# Reading a minibinder interface on a helix-turn-helix protein, one mutation at a time

The most distinctive residue in this site was a helical leucine on the target, touched by several side chains from two helices of the starting minibinder. Beyond it lay a short loop and an arginine-rich patch. The target was a helix-turn-helix domain-containing protein from Synechococcaceae, and the binder had 69 residues.

Target sequence: MVAGLSCLTPERVPSPGELLRTELERRGWSQSKLALLCGVSMTTVNRVISNRRGITPRLDAVLHRVLGSEPGYWLACNQRYRRSLGVRSAG

Starting binder: QSPMIRYLMRLYLRWIGRNNVRDASDEEEARARARARARRAEELGEEGAREEAREMRRIRRMLVRYFLQ

The two are predicted to dock like this:
Amino acid sequence: MVAGLSCLTPERVPSPGELLRTELERRGWSQSKLALLCGVSMTTVNRVISNRRGITPRLDAVLHRVLGSEPGYWLACNQRYRRSLGVRSAG
Amino acid sequence: QSPMIRYLMRLYLRWIGRNNVRDASDEEEARARARARARRAEELGEEGAREEAREMRRIRRMLVRYFLQ
């Protein structure tokens, strides 16, 4: 008998860092390779991957060019994640 | 990955860490990068700093070509 099962567990929204880490793993890329191709510092890449900084419009544009995502994709991931943390939009 | 490629990547990534002020996530980080860039320029002189930047851009071009072949 399975006790404590709940079908109401909220769906988890992945952070931009988790999504970026998954993409690098899929491509076999190191964080340093990403930093090189994006023209950003290792500190920037590390902080995004560890969720210590968000995605700015500038960083989204660079990630769009390097990873082939649609423009605004990473910004939307960041916004969706922040919303999922229980921070309600005004109104 | 060859030891030379790894060395060149480290060289370039250290340089970009000092010089990409617009990539900073907050004002404190931007000021720290600006200070590091200024200190390097004092060490090299204005002309030396410009030469370093030209060399780093050349290194990046070679590395990008290597990774995209």

All structures here were modelled, and every binding outcome is a prediction drawn from them, not a measurement. Mutations always refer to the binder, and each design was compared with the baseline, meaning the best design up to that point.

## Design 1: L63I and F67L

On binder helix 3, L63 rested against target L36, and F67 against target K33 and L36. With both mutated, the binder was predicted to bind less strongly. No reliable pose emerged, but reshaping two neighboring hydrophobic side chains may have spoiled the fit around that leucine.

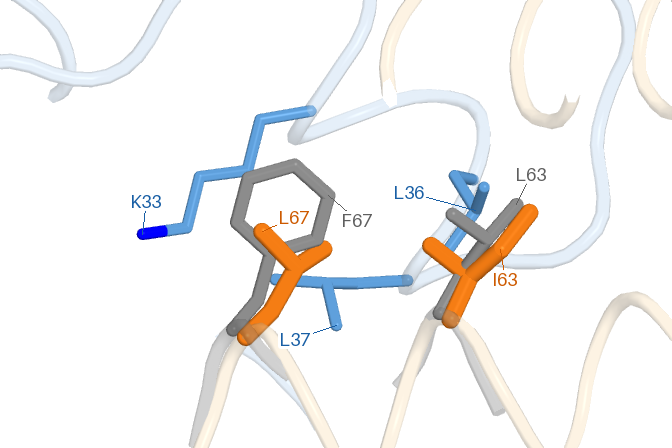
L63I and F67L beside target K33, L36 and L37, with old side chains gray, new ones orange and target residues blue. Dashes in these pictures mark polar contacts in a single prediction; the text follows the consensus of the predictions, so the two can differ.

## Design 2: E29R and L63N

E29, on binder helix 2, formed a salt bridge with target R47, while L63 touched target L36. With these mutations, the modelled complex seemed far more loosely bound, and its pose was uncertain. Either the reversed charge near an arginine or the polar amide beside a leucine could have been responsible.

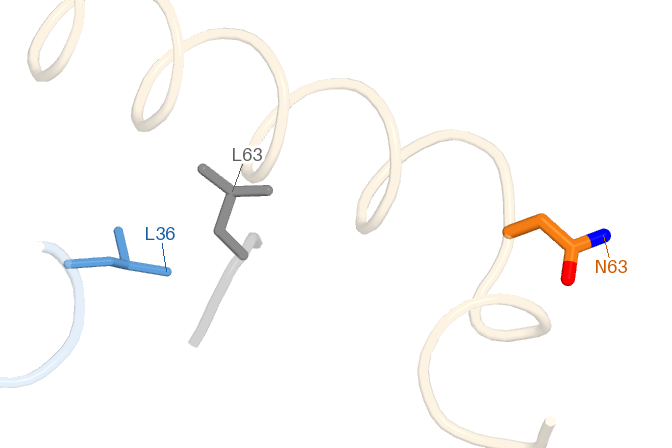
L63N near target L36, with the variant overlaid on the baseline pose.

## Design 3: D23Q and L63S

Binder loop residue D23 touched target V40, hydrogen-bonded to target T44 and used its backbone to bond with target R53. L63 lay against target L36. In this variant, predicted binding was much weaker than in the baseline. The binder could not be placed reliably, and losing the acid or the hydrophobic contact might each have hurt.

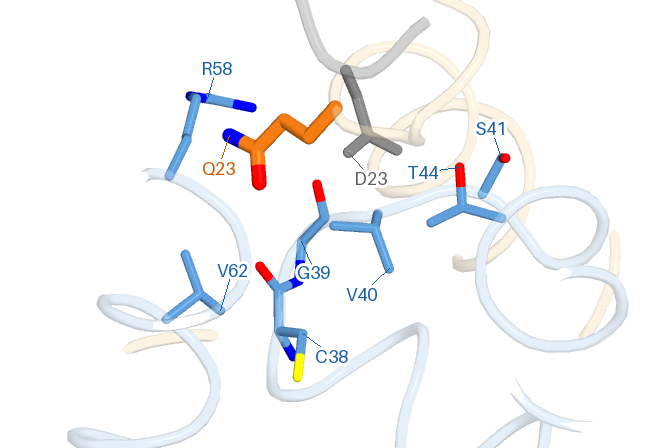
D23Q overlaid on the baseline pose, near target V40, S41, T44 and R58.

## Design 4: L63I

Here only L63, in contact with target L36, was changed. The predicted outcome was a decline in binding, without a dependable pose. Isoleucine is about as hydrophobic as leucine but branches closer to the backbone, so this position probably cared about shape as well as greasiness.

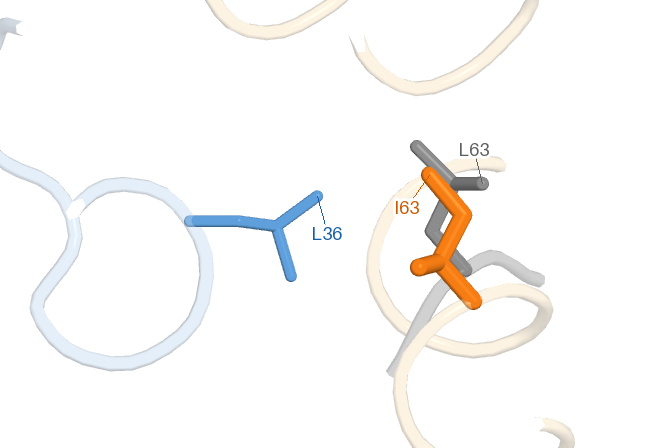
L63I beside target L36.

## Design 5: I16Y and L63A

I16, on binder helix 1, leaned on target V40, and L63 on target L36. The computed verdict was reduced binding, with the pose unresolved. Tyrosine may have crowded the target loop, or alanine may have left a gap beside the leucine.

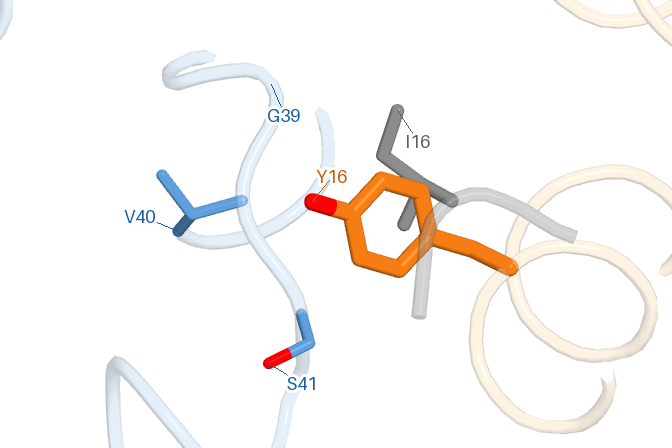
I16Y beside target G39, V40 and S41.

## Design 6: Y12F

Y12, on binder helix 1, touched target L36. Predicted affinity improved. F12 kept that contact and also reached target G39, while binder R60 gained contact with target G39 and binder L68 with target L37. Dropping the hydroxyl, which is costly to bury without a partner, probably let the ring settle more snugly. This became the baseline.

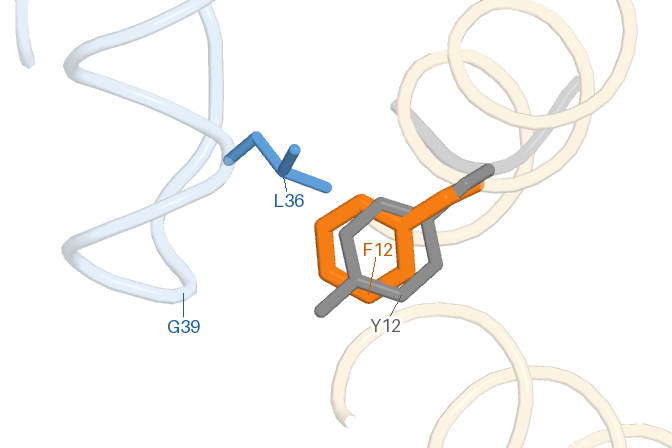
Y12F beside target L36 and G39.

## Design 7: R22I and S25E

In the binder loop, R22 had no lasting target contact and S25 only grazed target R47 and R53. Mutated this way, the binder was expected to bind far less strongly. Yet I22 met target V40 and V62, E25 formed a salt bridge with target R53, and binder I16 reached target G39. These favorable-looking contacts did not explain the result.

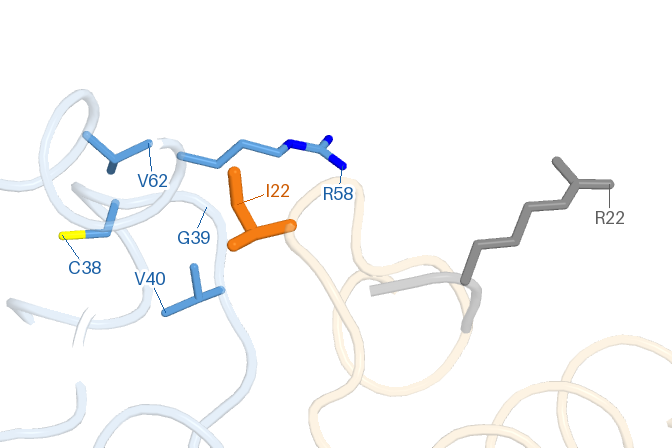
R22I near target V40, R58 and V62, with the old binder overlaid on the new pose.

## Design 8: V21D, S25E, D26G and R60Q

Binder loop residues V21 and D26 made no consistent contact, and S25 brushed target R47 and R53. R60, on binder helix 3, hydrogen-bonded to the backbone of target L36 and L37 and touched target G39. With all four mutations, the modelled complex seemed more tightly bound.

E25 now lay against target R47, Q60 kept the backbone bond to target L36, and D21 and G26 stayed unengaged. Binder L68 reached target W29, although binder R33 came near the like-charged target R47. A less positive binder plausibly suited this arginine-rich site, but no single mutation could be credited. All four were carried forward, and the presence of S25E cast suspicion on R22I in design 7.

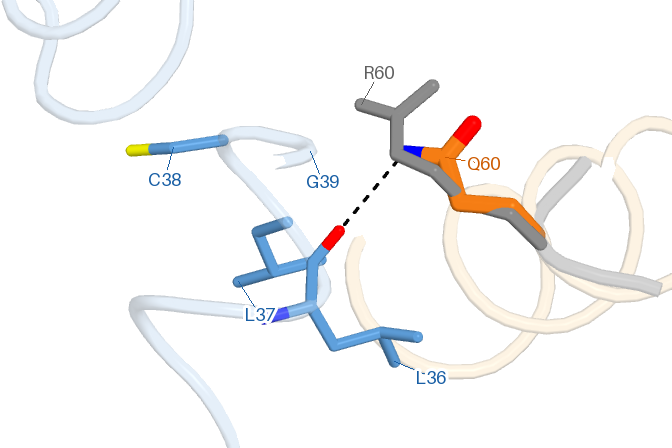
R60Q beside target L36, L37, C38 and G39.

## Design 9: L11R and R33H

L11, on binder helix 1, had no regular target contact, while R33, on helix 2, sat close to target R47. In this variant, predicted binding was stronger than in the baseline. Neither new side chain engaged the target, but binder D21 gained contact with target V40, and binder D23 hydrogen-bonded to target T56 and touched target R58. Relieving arginine-arginine repulsion may have let the loop settle, though R33H was not tried alone. Both mutations joined the baseline.

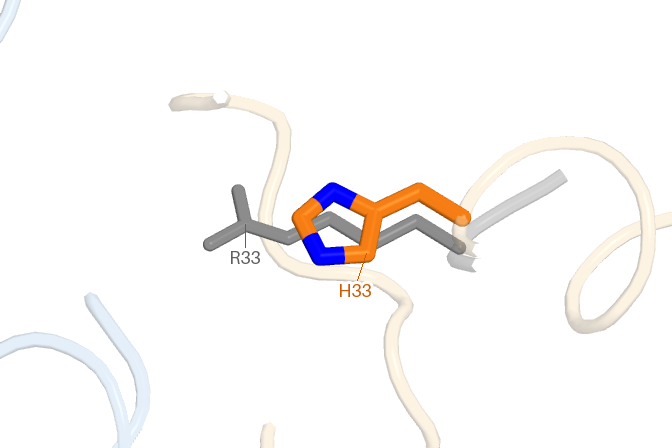
R33H, with the old binder overlaid on the new pose and no target residue close enough to draw.

## Design 10: F12H and F67Q

Binder F12 covered target L36 and G39, and binder F67 spanned target K33, L36 and L37. Changing both brought a steep decline in predicted binding and no trustworthy pose. Polar replacements were probably poor substitutes for two rings flanking the target leucines.

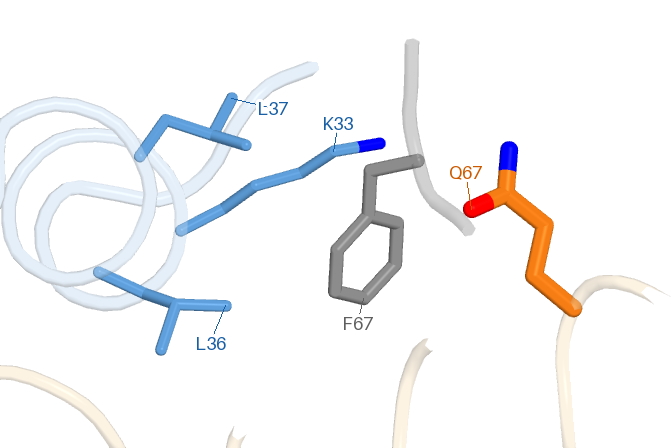
F67Q overlaid on the baseline pose, beside target K33, L36 and L37.

## Design 11: R22Y, E25M, E29Q and L68E

Binder R22 skimmed target R58. E25 now touched target R53 and T56 and bonded to the backbone of target G54, E29 paired with target R53, and L68 met target W29 and L37. The computed verdict was sharply reduced binding.

Y22 reached target V40, R58 and V62, and binder helix 1 picked up contacts. However, M25, Q29 and E68 all disengaged, and binder D23 lost target T56 and R58. Removing two acids near an arginine and charging a hydrophobic position likely outweighed the gains.

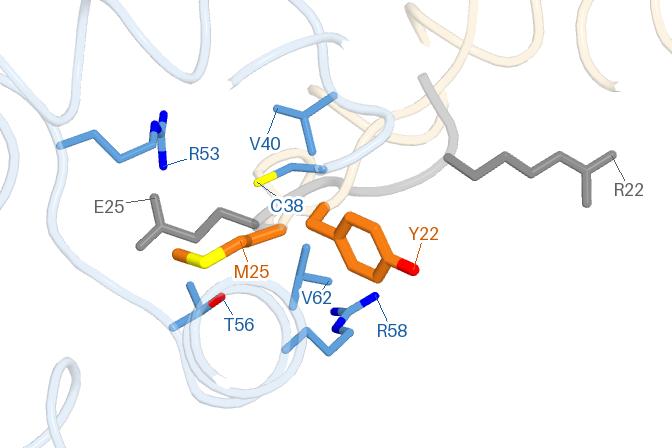
R22Y and E25M near target V40, R53, T56 and R58, with the old binder overlaid on the new pose.

## Design 12: E25A and L63A

Binder E25 engaged target R53, G54 and T56, while L63 touched target L36. Predicted affinity was badly compromised. A63 still reached the leucine, but A25 hardly met target R53, and binder D23 lost its salt bridge to that arginine. This suggested that the loop's contacts depended on one another, although L63A may also have contributed.

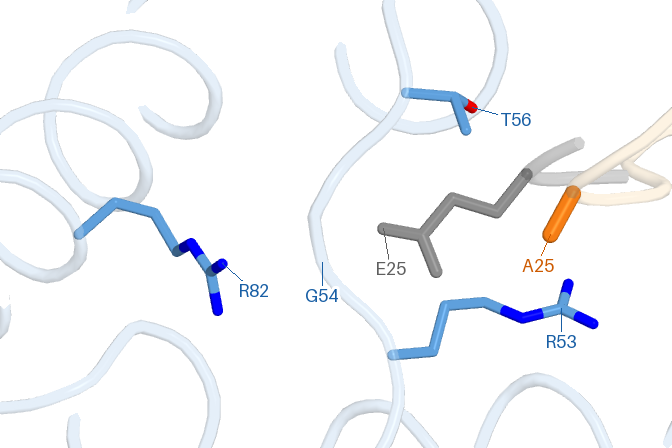
E25A near target R53, G54, T56 and R82.

## Design 13: I16A

Binder I16 lay against target V40 and S41. Trimmed to alanine, it gave a binder expected to bind about as strongly. A16 kept only target S41, so the contact with the valine apparently added little. The baseline retained I16.

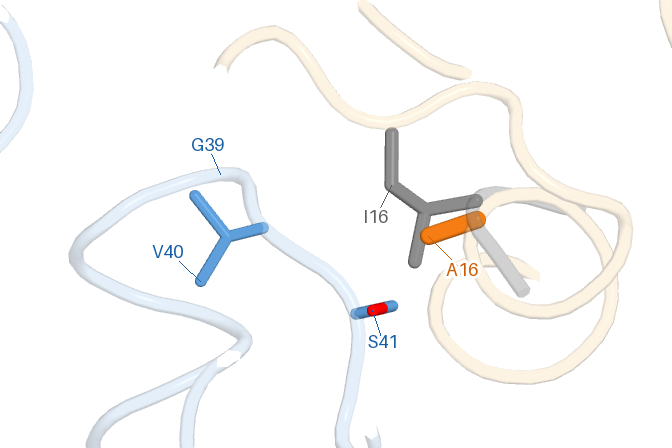
I16A beside target G39, V40 and S41.

## Design 14: I16A and L44I

Binder I16 touched target V40 and S41, whereas L44, on binder helix 2, had no stable target contact. With both mutations, the modelled complex seemed about as tightly bound. A16 again met only target S41, and I44 stayed unengaged, consistent with a mild swap outside the interface. Neither was kept.

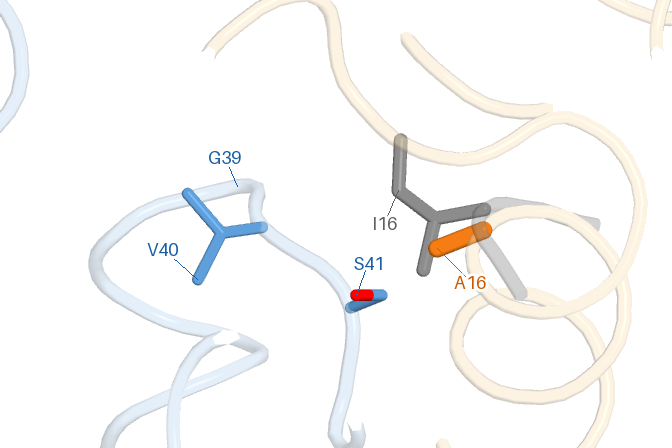
I16A in the double mutant, beside target G39, V40 and S41.

## Design 15: F12Y, L13F, R22A and Q60R

On binder helix 1, F12 touched target L36 and G39, and L13 touched target S32 and A35. R22 grazed target R58, and Q60 bonded to the backbone of target L36 and L37 while touching target G39. In this variant, predicted binding was far weaker than in the baseline.

Y12 and R60 both lost target G39, F13 shifted to target A35, L36 and M42, and A22 touched target R58. Binder D23 also lost its salt bridge with target R53. Reversing two retained mutations while enlarging position 13 may have disturbed the whole fit.

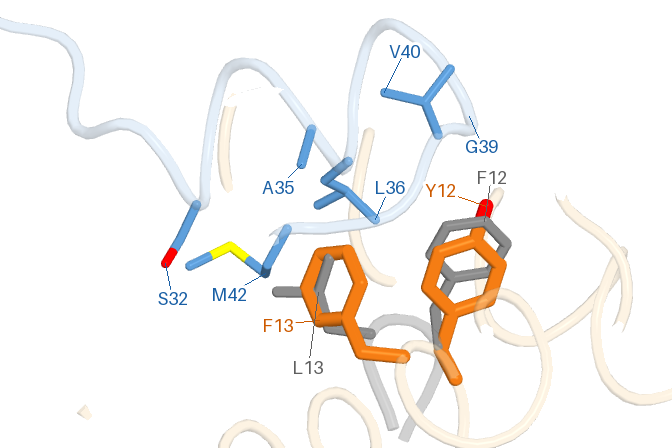
F12Y and L13F near target S32, A35, L36, G39 and M42.

## Design 16: I16W and E25D

Binder I16 contacted target V40 and S41, and E25 reached target R53, G54 and T56. The predicted outcome of changing both was a large decline, with no reliable placement. Tryptophan may have been too bulky, or aspartate too short despite keeping the charge.

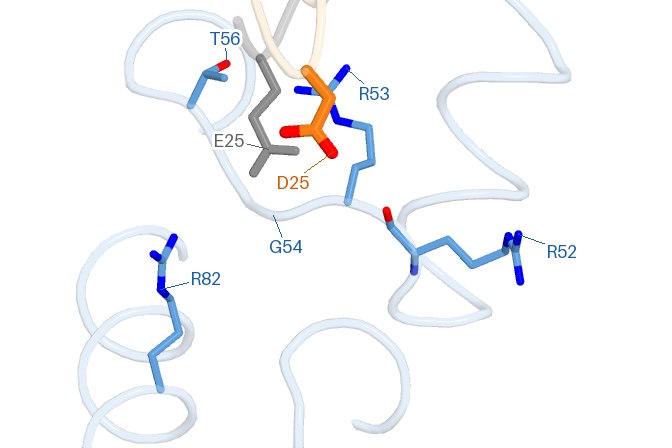
E25D overlaid on the baseline pose, near target R53, G54 and T56.

## Design 17: F12H, D21Q, A24Y and R57M

Binder F12 touched target L36 and G39. D21 now lay against target V40 and hydrogen-bonded to target S41 and T44. A24 brushed target R53 and T56, and R57, on binder helix 3, had no persistent contact. The computed verdict was greatly reduced binding, and the pose was uncertain. A more polar ring at 12, a lost acid at 21 or added bulk at 24 could each have hurt.

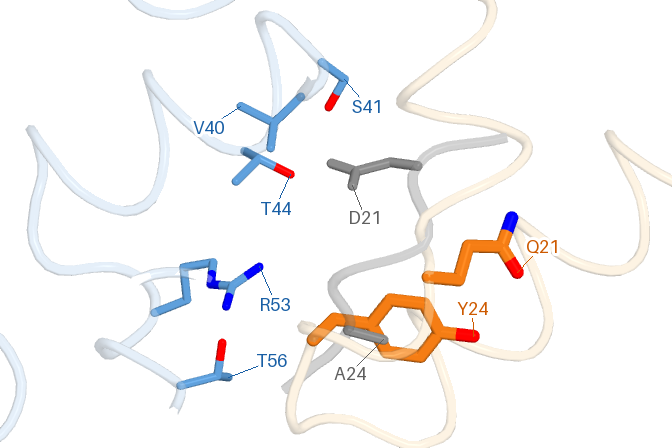
D21Q and A24Y overlaid on the baseline pose, near target V40, S41, T44, R53 and T56.

## Design 18: L13M

Binder L13 sat against target S32 and A35. With methionine there, predicted affinity was severely compromised. M13 contacted target A35, L36 and M42, as F13 had. Meanwhile binder F12 lost target G39, D21 lost target V40, and Q60 lost its bond to target L36. The longer side chain probably nudged the binder out of its seat.

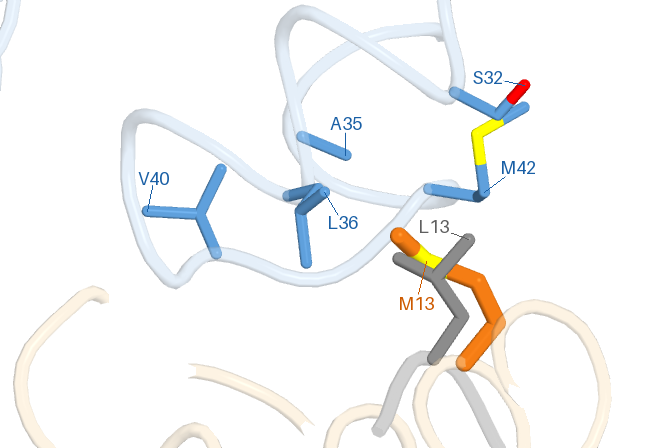
L13M among target S32, A35, L36, V40 and M42.

## Design 19: R22M, D23L, E25Q and L68A

Binder R22 skimmed target R58, and D23 formed a salt bridge with target R53 and a hydrogen bond to target T56. E25 engaged target R53, G54 and T56, and L68 touched target W29 and L37. So mutated, the binder was predicted to bind much less strongly.

M22 made a backbone bond to target R58, L23 met target V40, R58 and L59, and Q25 hydrogen-bonded to target R53 and G54. A68 lost contact. The new interactions apparently could not replace two negative charges and a leucine.

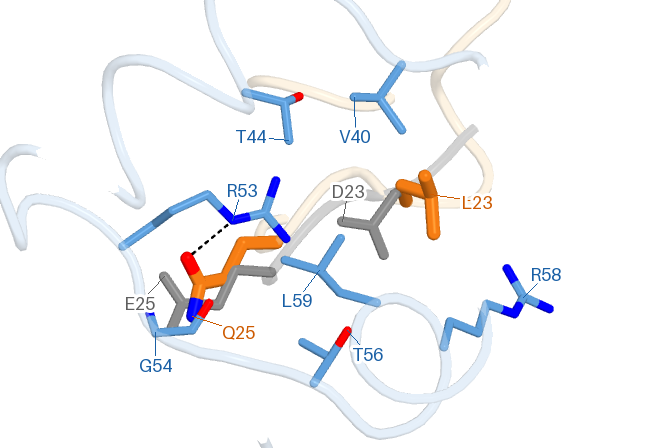
D23L and E25Q near target V40, R53, G54, T56, R58 and L59.

## What this target wants from a binder

The best overall was design 9, carrying L11R, Y12F, V21D, S25E, D26G, R33H and R60Q. Its modelled interface was confident, and it was predicted to bind far better than the start.

Final binder: QSPMIRYLMRRFLRWIGRNNDRDAEGEEEARAHARARARRAEELGEEGAREEAREMRRIQRMLVRYFLQ

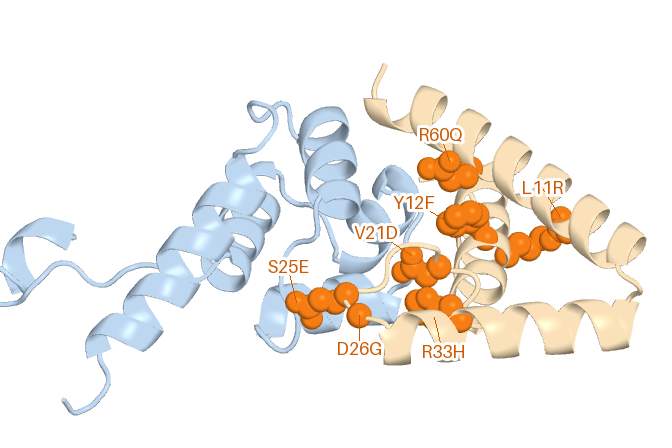
The final complex, with the target pale blue, the binder pale orange and side chains that differ from the start as orange spheres.

The predictions favored a closely fitted hydrophobic cradle around target L36 and L37, built from binder M9, F12, L63, V64, F67 and L68, with L13 alongside and Q60 bonding to the target backbone. Single mutations gave the clearest evidence: phenylalanine over tyrosine at 12, leucine over methionine at 13, and leucine over isoleucine at 63. Position 16 tolerated alanine.

They also favored an acidic second patch, with binder D21 bonding to target S41 and T44, and binder D23, E25 and E29 gathered around target R53. That evidence came from combined mutations, so each residue's share remained uncertain.

On the same predictions, the things to avoid were polar groups in the cradle, longer side chains at 13, bulky rings at 16, lost acids near target R53 and positive charges facing the target's arginines. Extra contacts alone were a poor guide, since several designs gained them while predicted binding fell.